A minibinder against holo-[acyl-carrier-protein] synthase

The surface that this binder covers is the exposed edge of a β-sheet and the largely nonpolar face beside it, with charged side chains along one border. It belongs to holo-[acyl-carrier-protein] synthase from Verminephrobacter eiseniae, and the binder is an 80-residue miniprotein. Every structure and binding effect described here comes from computation, and none from experiment.

Target sequence: MHIGIDIVEVPRIAKALNRGDKGFLNAVYTAGEAAHIEQAHAGDVRAAGIWAAKEAVVKAFGVGFSEGVTFRDVEVRYTATGQPQAVLSGKLASLAVDRSLQVLSISISHTENYAAATALVGPVSAEVRPV

Starting binder sequence: MSSKKKLKMKLIKVTENEIIVNVNGTKIEVESSGPINREVLLLAARQIFKVFGSEDDVDEVAEKLLKLVDEEKKKEKKKQ

A model of the two together, with the target as the first chain:
């Protein structure tokens, strides 16, 4: 089992989102994630949480955002009860298949100034467990 | 839960923005956008507690992690 944890300052993400164009938003977030950010009471906190989750997932796989792996390769979706889930695509999904690994779970939390996320990665035979 | 145990934590690495810690035999990498300070370590301890649980409470997990990092920073300071 592999574990990644990422902690990001909310104001850093907020500043990136408010640079006067949609470059950061479009580069990092999927359309579904962007909709969640726009609809959230605290969009900057939501965006920071999703950012931290993407970082945590790639860290748990032991890779970075390089060699074709992008932030959009990890999509954070929410269950009916509001629990976050990671959905892999692109290069990262191919790597997961090649290594017989899956995301077992993610969790996201925040304070006023920080967002934190944890990702658990393990064998495809492992039980998926909530965090 | 099948059982509760005290968390065995061993610091592997600390930098300005990252720590690597072994918790009950599992390697955990924690990265922060800012420096590894007390607030970041408290958040990291909260995340570790969520994953593993513990006979200790979350405050005790945080204190253990803080001590490990403080001790490693003292060792690095002696080398300068």
């Amino acid at each position: 089992m592999h574990i990644g944890i990422d902690i990001v300052e909310v104001p850093r993400i907020a500043k990136a989102l408010n640079r006067g164009d949609k470059g950061f938003l479009n580069a990092v977030y999927t359309a579904g994630e962007a909709a969640h950010i726009e609809q959230a009471h605290a969009g900057d906190v939501r965006a920071a949480g999703i950012w931290a989750a993407k970082e945590a997932v790639v860290k748990a796989f032991g890779v970075g955002f390089s060699e074709g792996v992008t932030f959009r390769d990890v999509e954070v979706r929410y269950t009916a009860t509001g629990q976050p889930q990671a959905v892999l695509s692109g290069k990262l999904a191919s790597l997961a298949v090649d290594r017989s690994l899956q995301v077992l779970s993610i969790s996201i939390s925040h304070t006023e100034n920080y967002a934190a996320a944890t990702a658990l990665v393990g064998p495809v035979s492992a039980e998926v467990r909530p965090v | 839960m099948s059982s509760k145990k005290k968390l065995k934590m061993k610091l592997i690495k600390v930098t300005e923005n990252e720590i690597i810690v072994n918790v009950n035999g599992t390697k955990i990498e924690v990265e922060s956008s800012g420096p590894i300070n007390r607030e970041v370590l408290l958040l990291a301890a909260r995340q570790i507690f969520k994953v593993f649980g513990s006979e200790d409470d979350v405050d005790e997990v945080a204190e253990k992690l803080l001590k490990l990092v403080d001790e490693e920073k003292k060792k690095e300071k002696k080398k300068q």

In the starting model, the binder's third strand runs alongside the target's edge strand, and binder residues 29, 31 and 33 make backbone hydrogen bonds to target I5 and I7. The binder's first helix lies across the sheet, reaching target Y114 at one end and L120 at the other. Each candidate mutates the current lead, which is at first the starting design, and its mutations are kept only if it takes over that role.

With E29F in place, the target is predicted to be engaged as well as by the current lead. The ring loses the glutamate's contact with target K59, but the backbone bond to I5 survives, and the binder's helix picks up contacts with I7, Y114 and A116. This strand position seems to contribute mainly through its backbone.

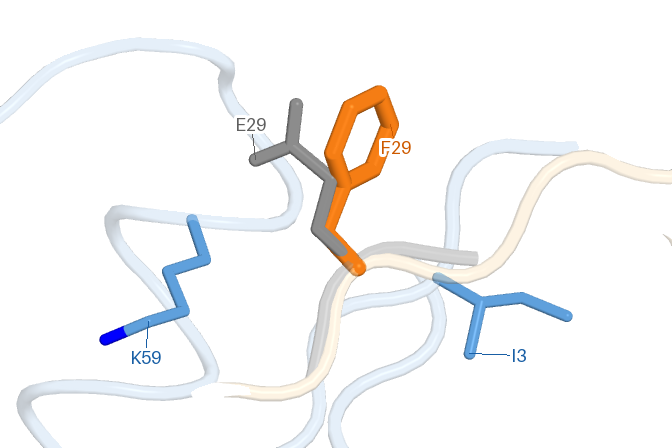
E29F beside target I3 and K59, with the old side chain in gray, the new one in orange and target residues in blue. Here and below, any dashes link polar atoms that lie close in one sampled model; the text goes by what most predictions agree on, which may be fewer bonds.

Relative to the current lead, E31R/V51T is expected to bind about the same. Binder E31 forms a salt bridge with target K59 but lies near the like-charged D6. Arginine reverses the arrangement, pairing with target D6 and E55 while approaching K59, so either charge meets both attraction and repulsion. Binder T51 rests against target L120, as the valine does.

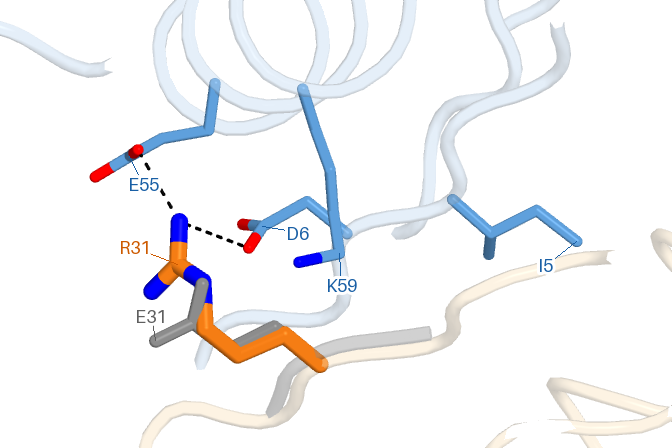
E31R with target I5, D6, E55 and K59.

The T26M/I28Y variant is judged equivalent to the current lead in predicted binding. The methionine extends its reach from target I3 to M1, and the tyrosine covers I3 and I5 as the isoleucine does. Elsewhere the binder's helix gains contacts, but its F52 leaves target I3. The added bulk brings no evident net benefit.

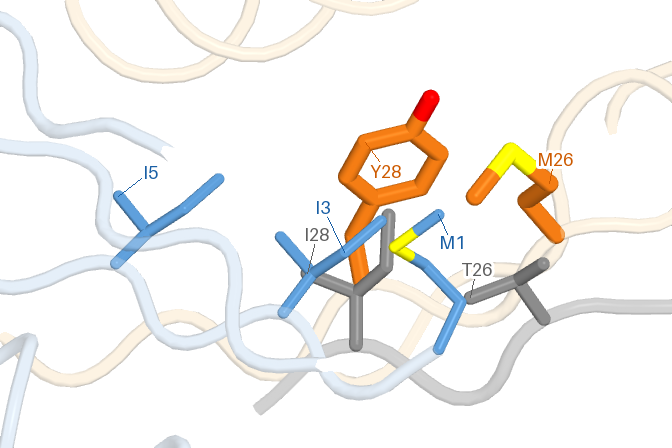
T26M and I28Y with target M1, I3 and I5.

With E39V/I48L in place, the target is expected to be engaged less well. In the lead, binder E39 lies against target Y114 and binder I48 only grazes target I5. The variant cannot be placed reliably on the target, so its contacts offer no explanation, and neither helix mutation can be singled out.

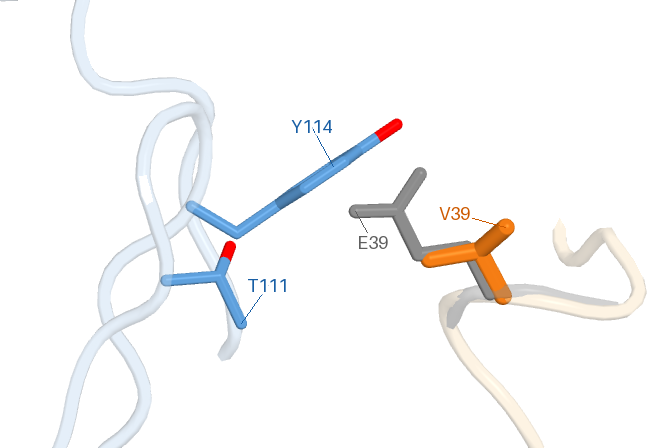
E39V near target T111 and Y114, with the variant laid onto the earlier design's pose.

V51I is predicted to bind about as well as the current lead. The valine, on the binder's helix, touches target L120, and isoleucine keeps its branched, nonpolar character with one more carbon. The variant's pose is uncertain, however, leaving open where that carbon goes.

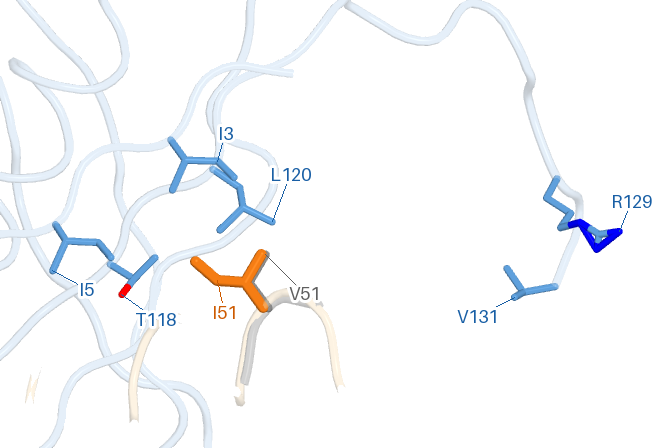
V51I among target I3, I5, T118, L120 and V131.

Scored against the current lead, K27E/I28V is predicted to bind better, and it becomes the new lead. Binder K27 only brushes target I3, and the glutamate has no lasting contact with the target. V28 retains the isoleucine's contacts with target I3 and I5. A smaller side chain may let the strands settle together, or the charge change may act indirectly, but the contacts do not decide the matter.

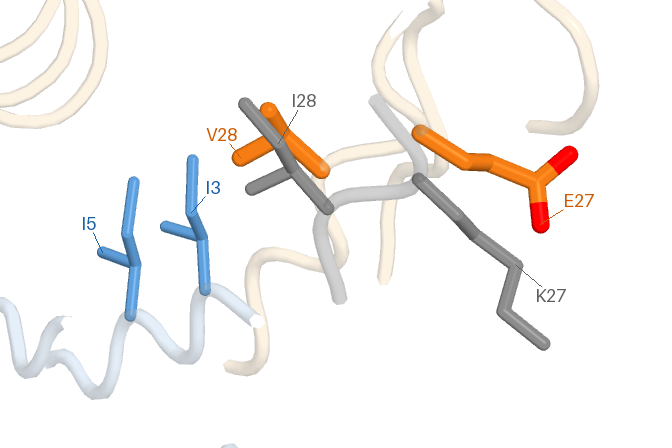
K27E and I28V beside target I3 and I5.

With Q47S/V51L in place, predicted engagement is far weaker than for the current lead. Binder Q47 reaches from the helix to lie against target I5 and A116 and hydrogen-bond to the hydroxyls of S109 and T118. Serine is probably too short to do the same. That reading is tentative, since the variant has no dependable pose and the leucine may share responsibility.

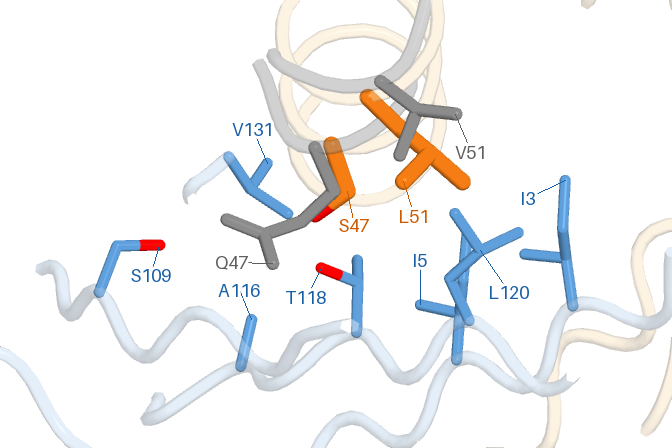
Q47S and V51L with target I5, S109, A116, T118 and L120.

Relative to the current lead, E31D is computed to bind about the same. The shorter acid keeps the backbone bonds to target I5 and I7 and the salt bridge to K59, which it now also lies against. It remains close to target D6, so the electrostatic compromise persists.

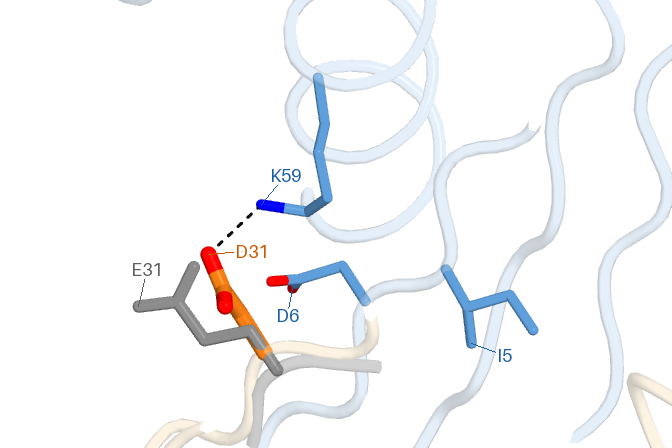
E31D with target I5, D6 and K59.

The E31G variant is judged far better in predicted binding and takes over as the lead. Glycine gives up the salt bridge to target K59, escapes the repulsion from D6 and keeps the backbone bonds to I5 and I7. Glutamate, aspartate and arginine all face a like charge here, and each must shed some water to fit. Having no side chain plausibly avoids both costs and eases the pairing of the strands.

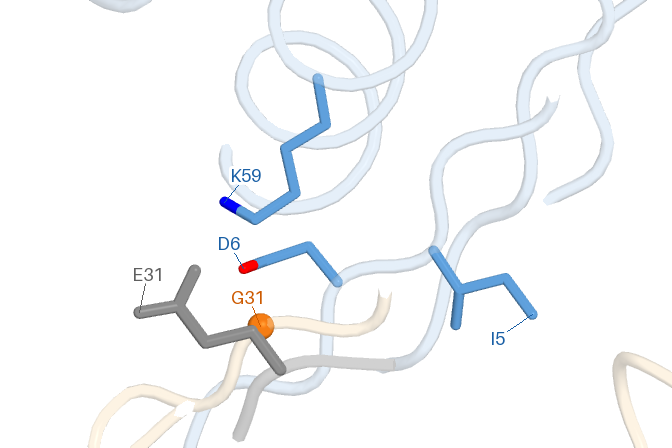
E31G with target I5, D6 and K59.

With V51M in place, the target is predicted to be engaged less well. The side chain's contact shifts from target L120 to T118. Since isoleucine, and threonine in a double mutant, appear tolerated, this helix position may suit a compact, β-branched residue better than a long, flexible one.

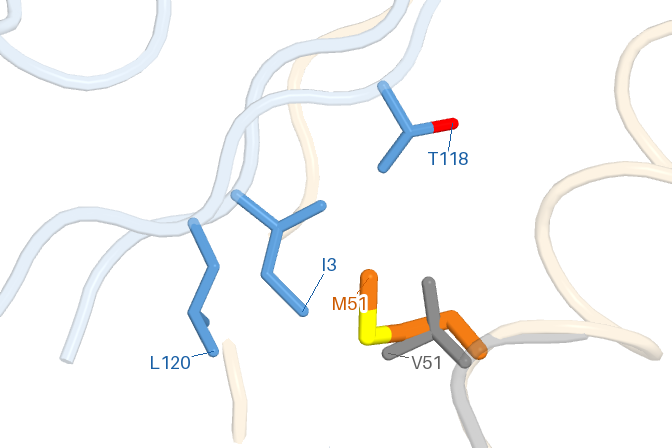
V51M with target I3, T118 and L120.

S32L/S33R is expected to bind far worse than the current lead. Binder S33, in the loop after the strand, hydrogen-bonds to the backbone of target I7 and E9 and touches V8. Arginine loses all of this and brings a positive charge near target R12, while L32, like the serine it replaces, hardly meets the target. Farther along the strand, binder T26 and E29 lose their hold on target I3, suggesting that the pairing loosens despite new helix contacts with T111.

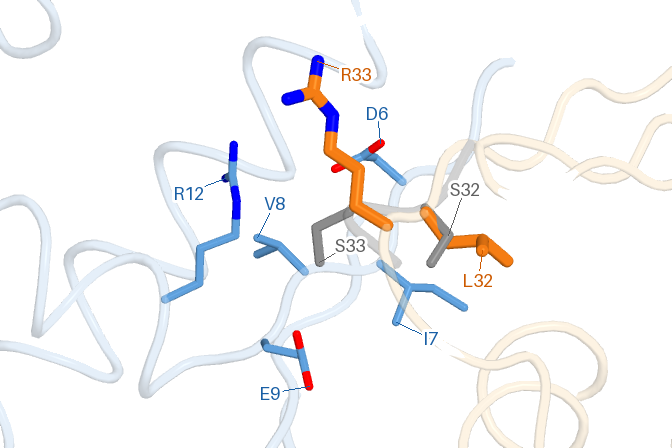
S32L and S33R with target D6, I7, V8, E9 and R12.

The S33D/L43I variant is judged better in predicted binding and becomes the lead. Aspartate preserves the serine's contacts and adds a salt bridge and a backbone-mediated hydrogen bond to target R12, although it sits near the acidic E9. Binder S32 now bonds to the backbone of target I7, and in the helix I43 adds target T111 to the leucine's partners, I7 and Y114. Charge pairing is an attractive explanation, but either mutation could supply the gain.

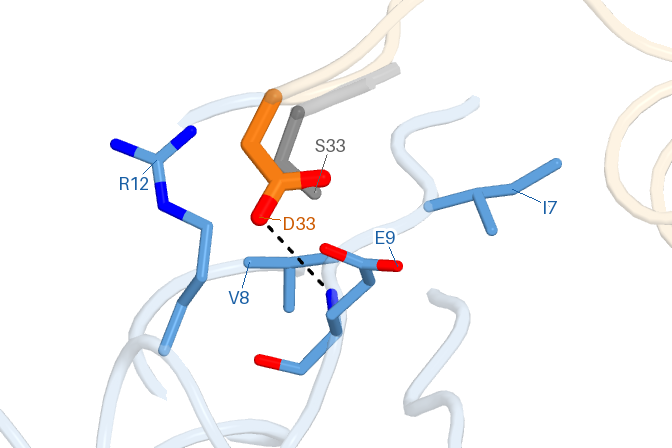
S33D with target I7, V8, E9 and R12.

With V28M/S32V in place, the target is expected to be engaged less well. Methionine covers the same target I3 and I5, whereas V32 lacks the hydroxyl that bonds to the backbone of target I7. Binder E29 and D33 also lose hydrogen bonds, to target I3 and E9 respectively. A new contact between binder V51 and target L120 apparently cannot offset the weaker strand pairing.

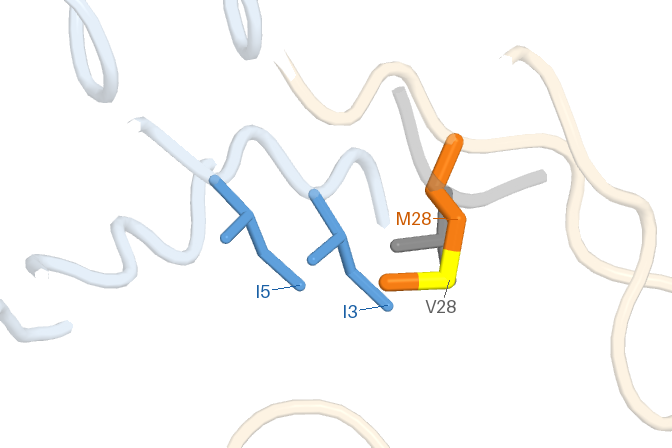
V28M beside target I3 and I5.

Relative to the current lead, D33M/A44V is predicted to bind worse. Methionine keeps the backbone bond to target I7 and lies against target V8, R12 and W51, but forfeits the polar links to R12 and E9. In the helix, V44 makes firmer contact with target I7 than alanine does. The added nonpolar contact seems a poor exchange, though the two effects are not separated.

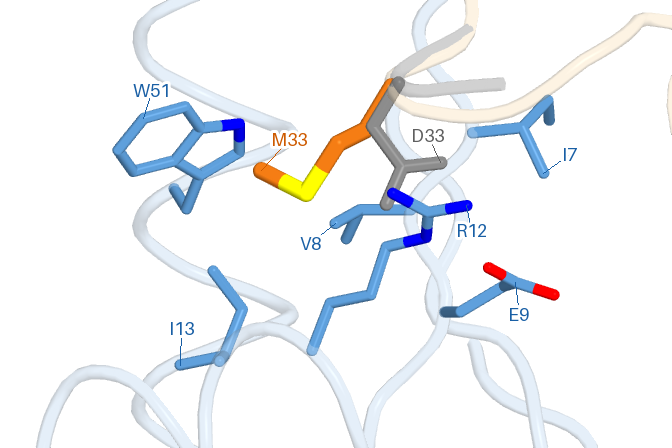
D33M with target V8, E9, R12 and W51.

The G31R/V51Y variant is judged far worse in predicted binding. Arginine forms a salt bridge with target E55 but presses against the like-charged K59, which now pairs with binder E29. Tyrosine replaces the valine's glancing contacts with a hydrogen bond to target S107 and packing against S107 and T118. Despite these additions, the result agrees with the earlier preferences for glycine at binder position 31 and a compact residue at 51.

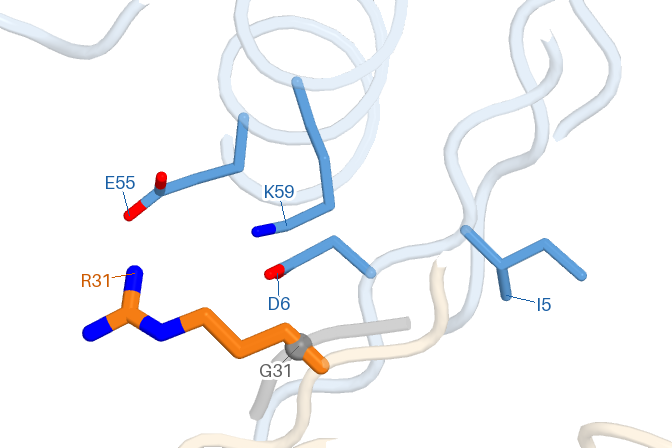
G31R with target I5, D6, E55 and K59.

With E27Q/V28W in place, predicted engagement is far weaker. Binder residue 27 stays marginal to the interface. Tryptophan meets target I3 and I5 as valine does, but binder F52 loses contact with I3. The same loss accompanies tyrosine at 28, so a large ring may displace F52. That earlier candidate holds level with an I28 lead, however, so displacement alone may not explain the drop.

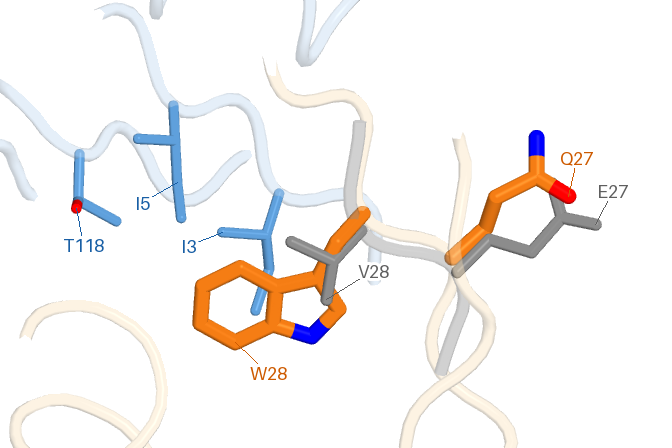
E27Q and V28W with target I3, I5 and T118.

V40A is expected to bind worse than the current lead. The valine, in the binder's helix, sits against target I7, which alanine scarcely reaches. As this is the only mutation, the loss points to the value of nonpolar cover over that isoleucine.

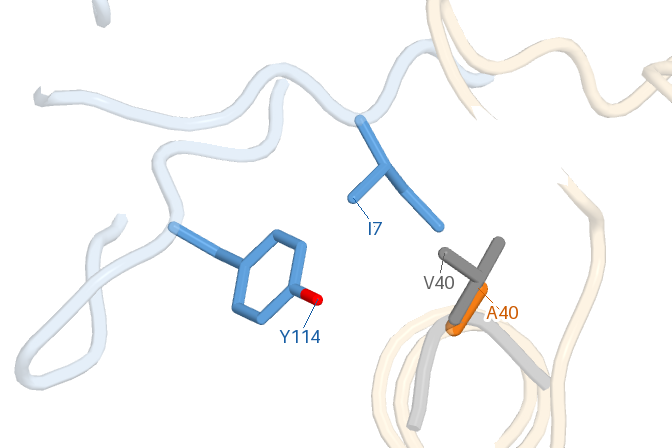
V40A with target I7 and Y114.

The E29A variant is judged equivalent in predicted binding. Alanine drops the contact with target K59 and retains the backbone bonds to I3 and I5. Together with E29F, it indicates that side chains of very different size are acceptable here.

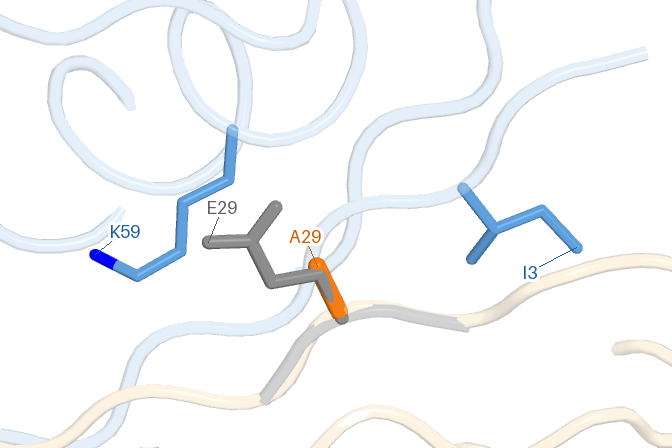
E29A beside target I3 and K59.

With V28I/G31N in place, the target is predicted to be engaged far less well. Isoleucine keeps the contacts with target I3 and I5. Asparagine touches and hydrogen-bonds to target K59, but binder E29 loses its backbone bond to I3. Even a neutral side chain at 31 may hinder strand pairing, although the return of isoleucine at 28 could contribute.

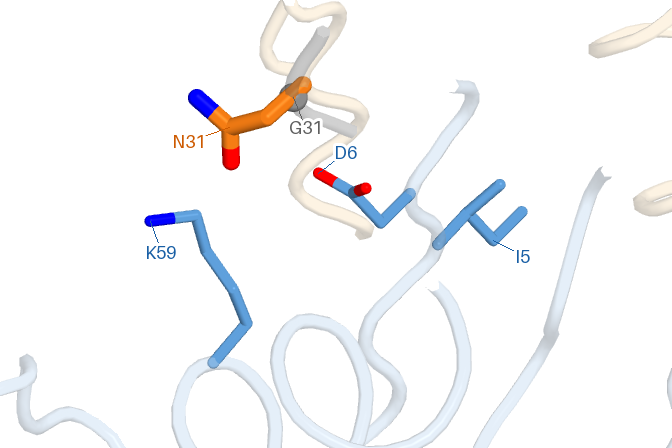
G31N with target I5, D6 and K59.

The best design overall carries K27E/I28V/E31G/S33D/L43I. It is predicted to bind far better than the starting design, and its interface is modelled with confidence.

Final binder sequence: MSSKKKLKMKLIKVTENEIIVNVNGTEVEVGSDGPINREVLLIAARQIFKVFGSEDDVDEVAEKLLKLVDEEKKKEKKKQ

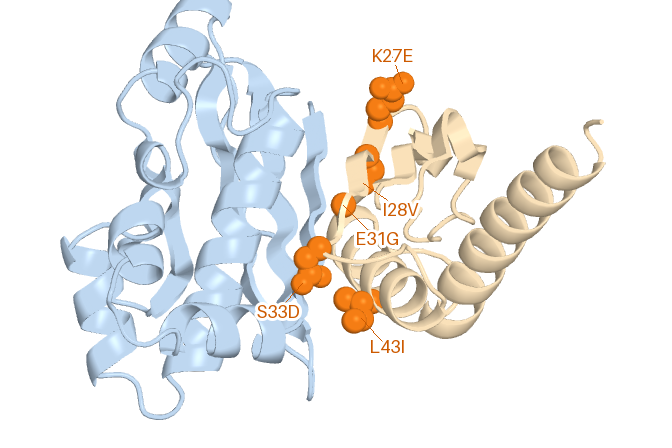
The final complex, with the target in pale blue, the binder in pale orange and side chains that differ from the start as orange spheres.

For this target, the predictions favor a binder strand that pairs with the backbone of target I3, I5 and I7 through binder positions 29, 31 and 33. Glycine at 31 has the clearest support, while the side chain at 29 can vary. On evidence from paired mutations, they also favor valine at 28, serine at 32 and aspartate at 33, facing target R12. In the binder's helix, the favored arrangement has valine at 40 and isoleucine at 43 covering target I7, glutamate at 39 against Y114, glutamine at 47 reaching S109 and T118, and F52 against I3.

The predictions argue against shrinking binder residue 40 or placing methionine at 51. Less directly, they discourage tryptophan at 28, any side chain at 31, nonpolar residues at 32, arginine or methionine at 33, a short residue at 47 and tyrosine at 51. Preserving the strand pairing appears to matter more than adding side-chain contacts.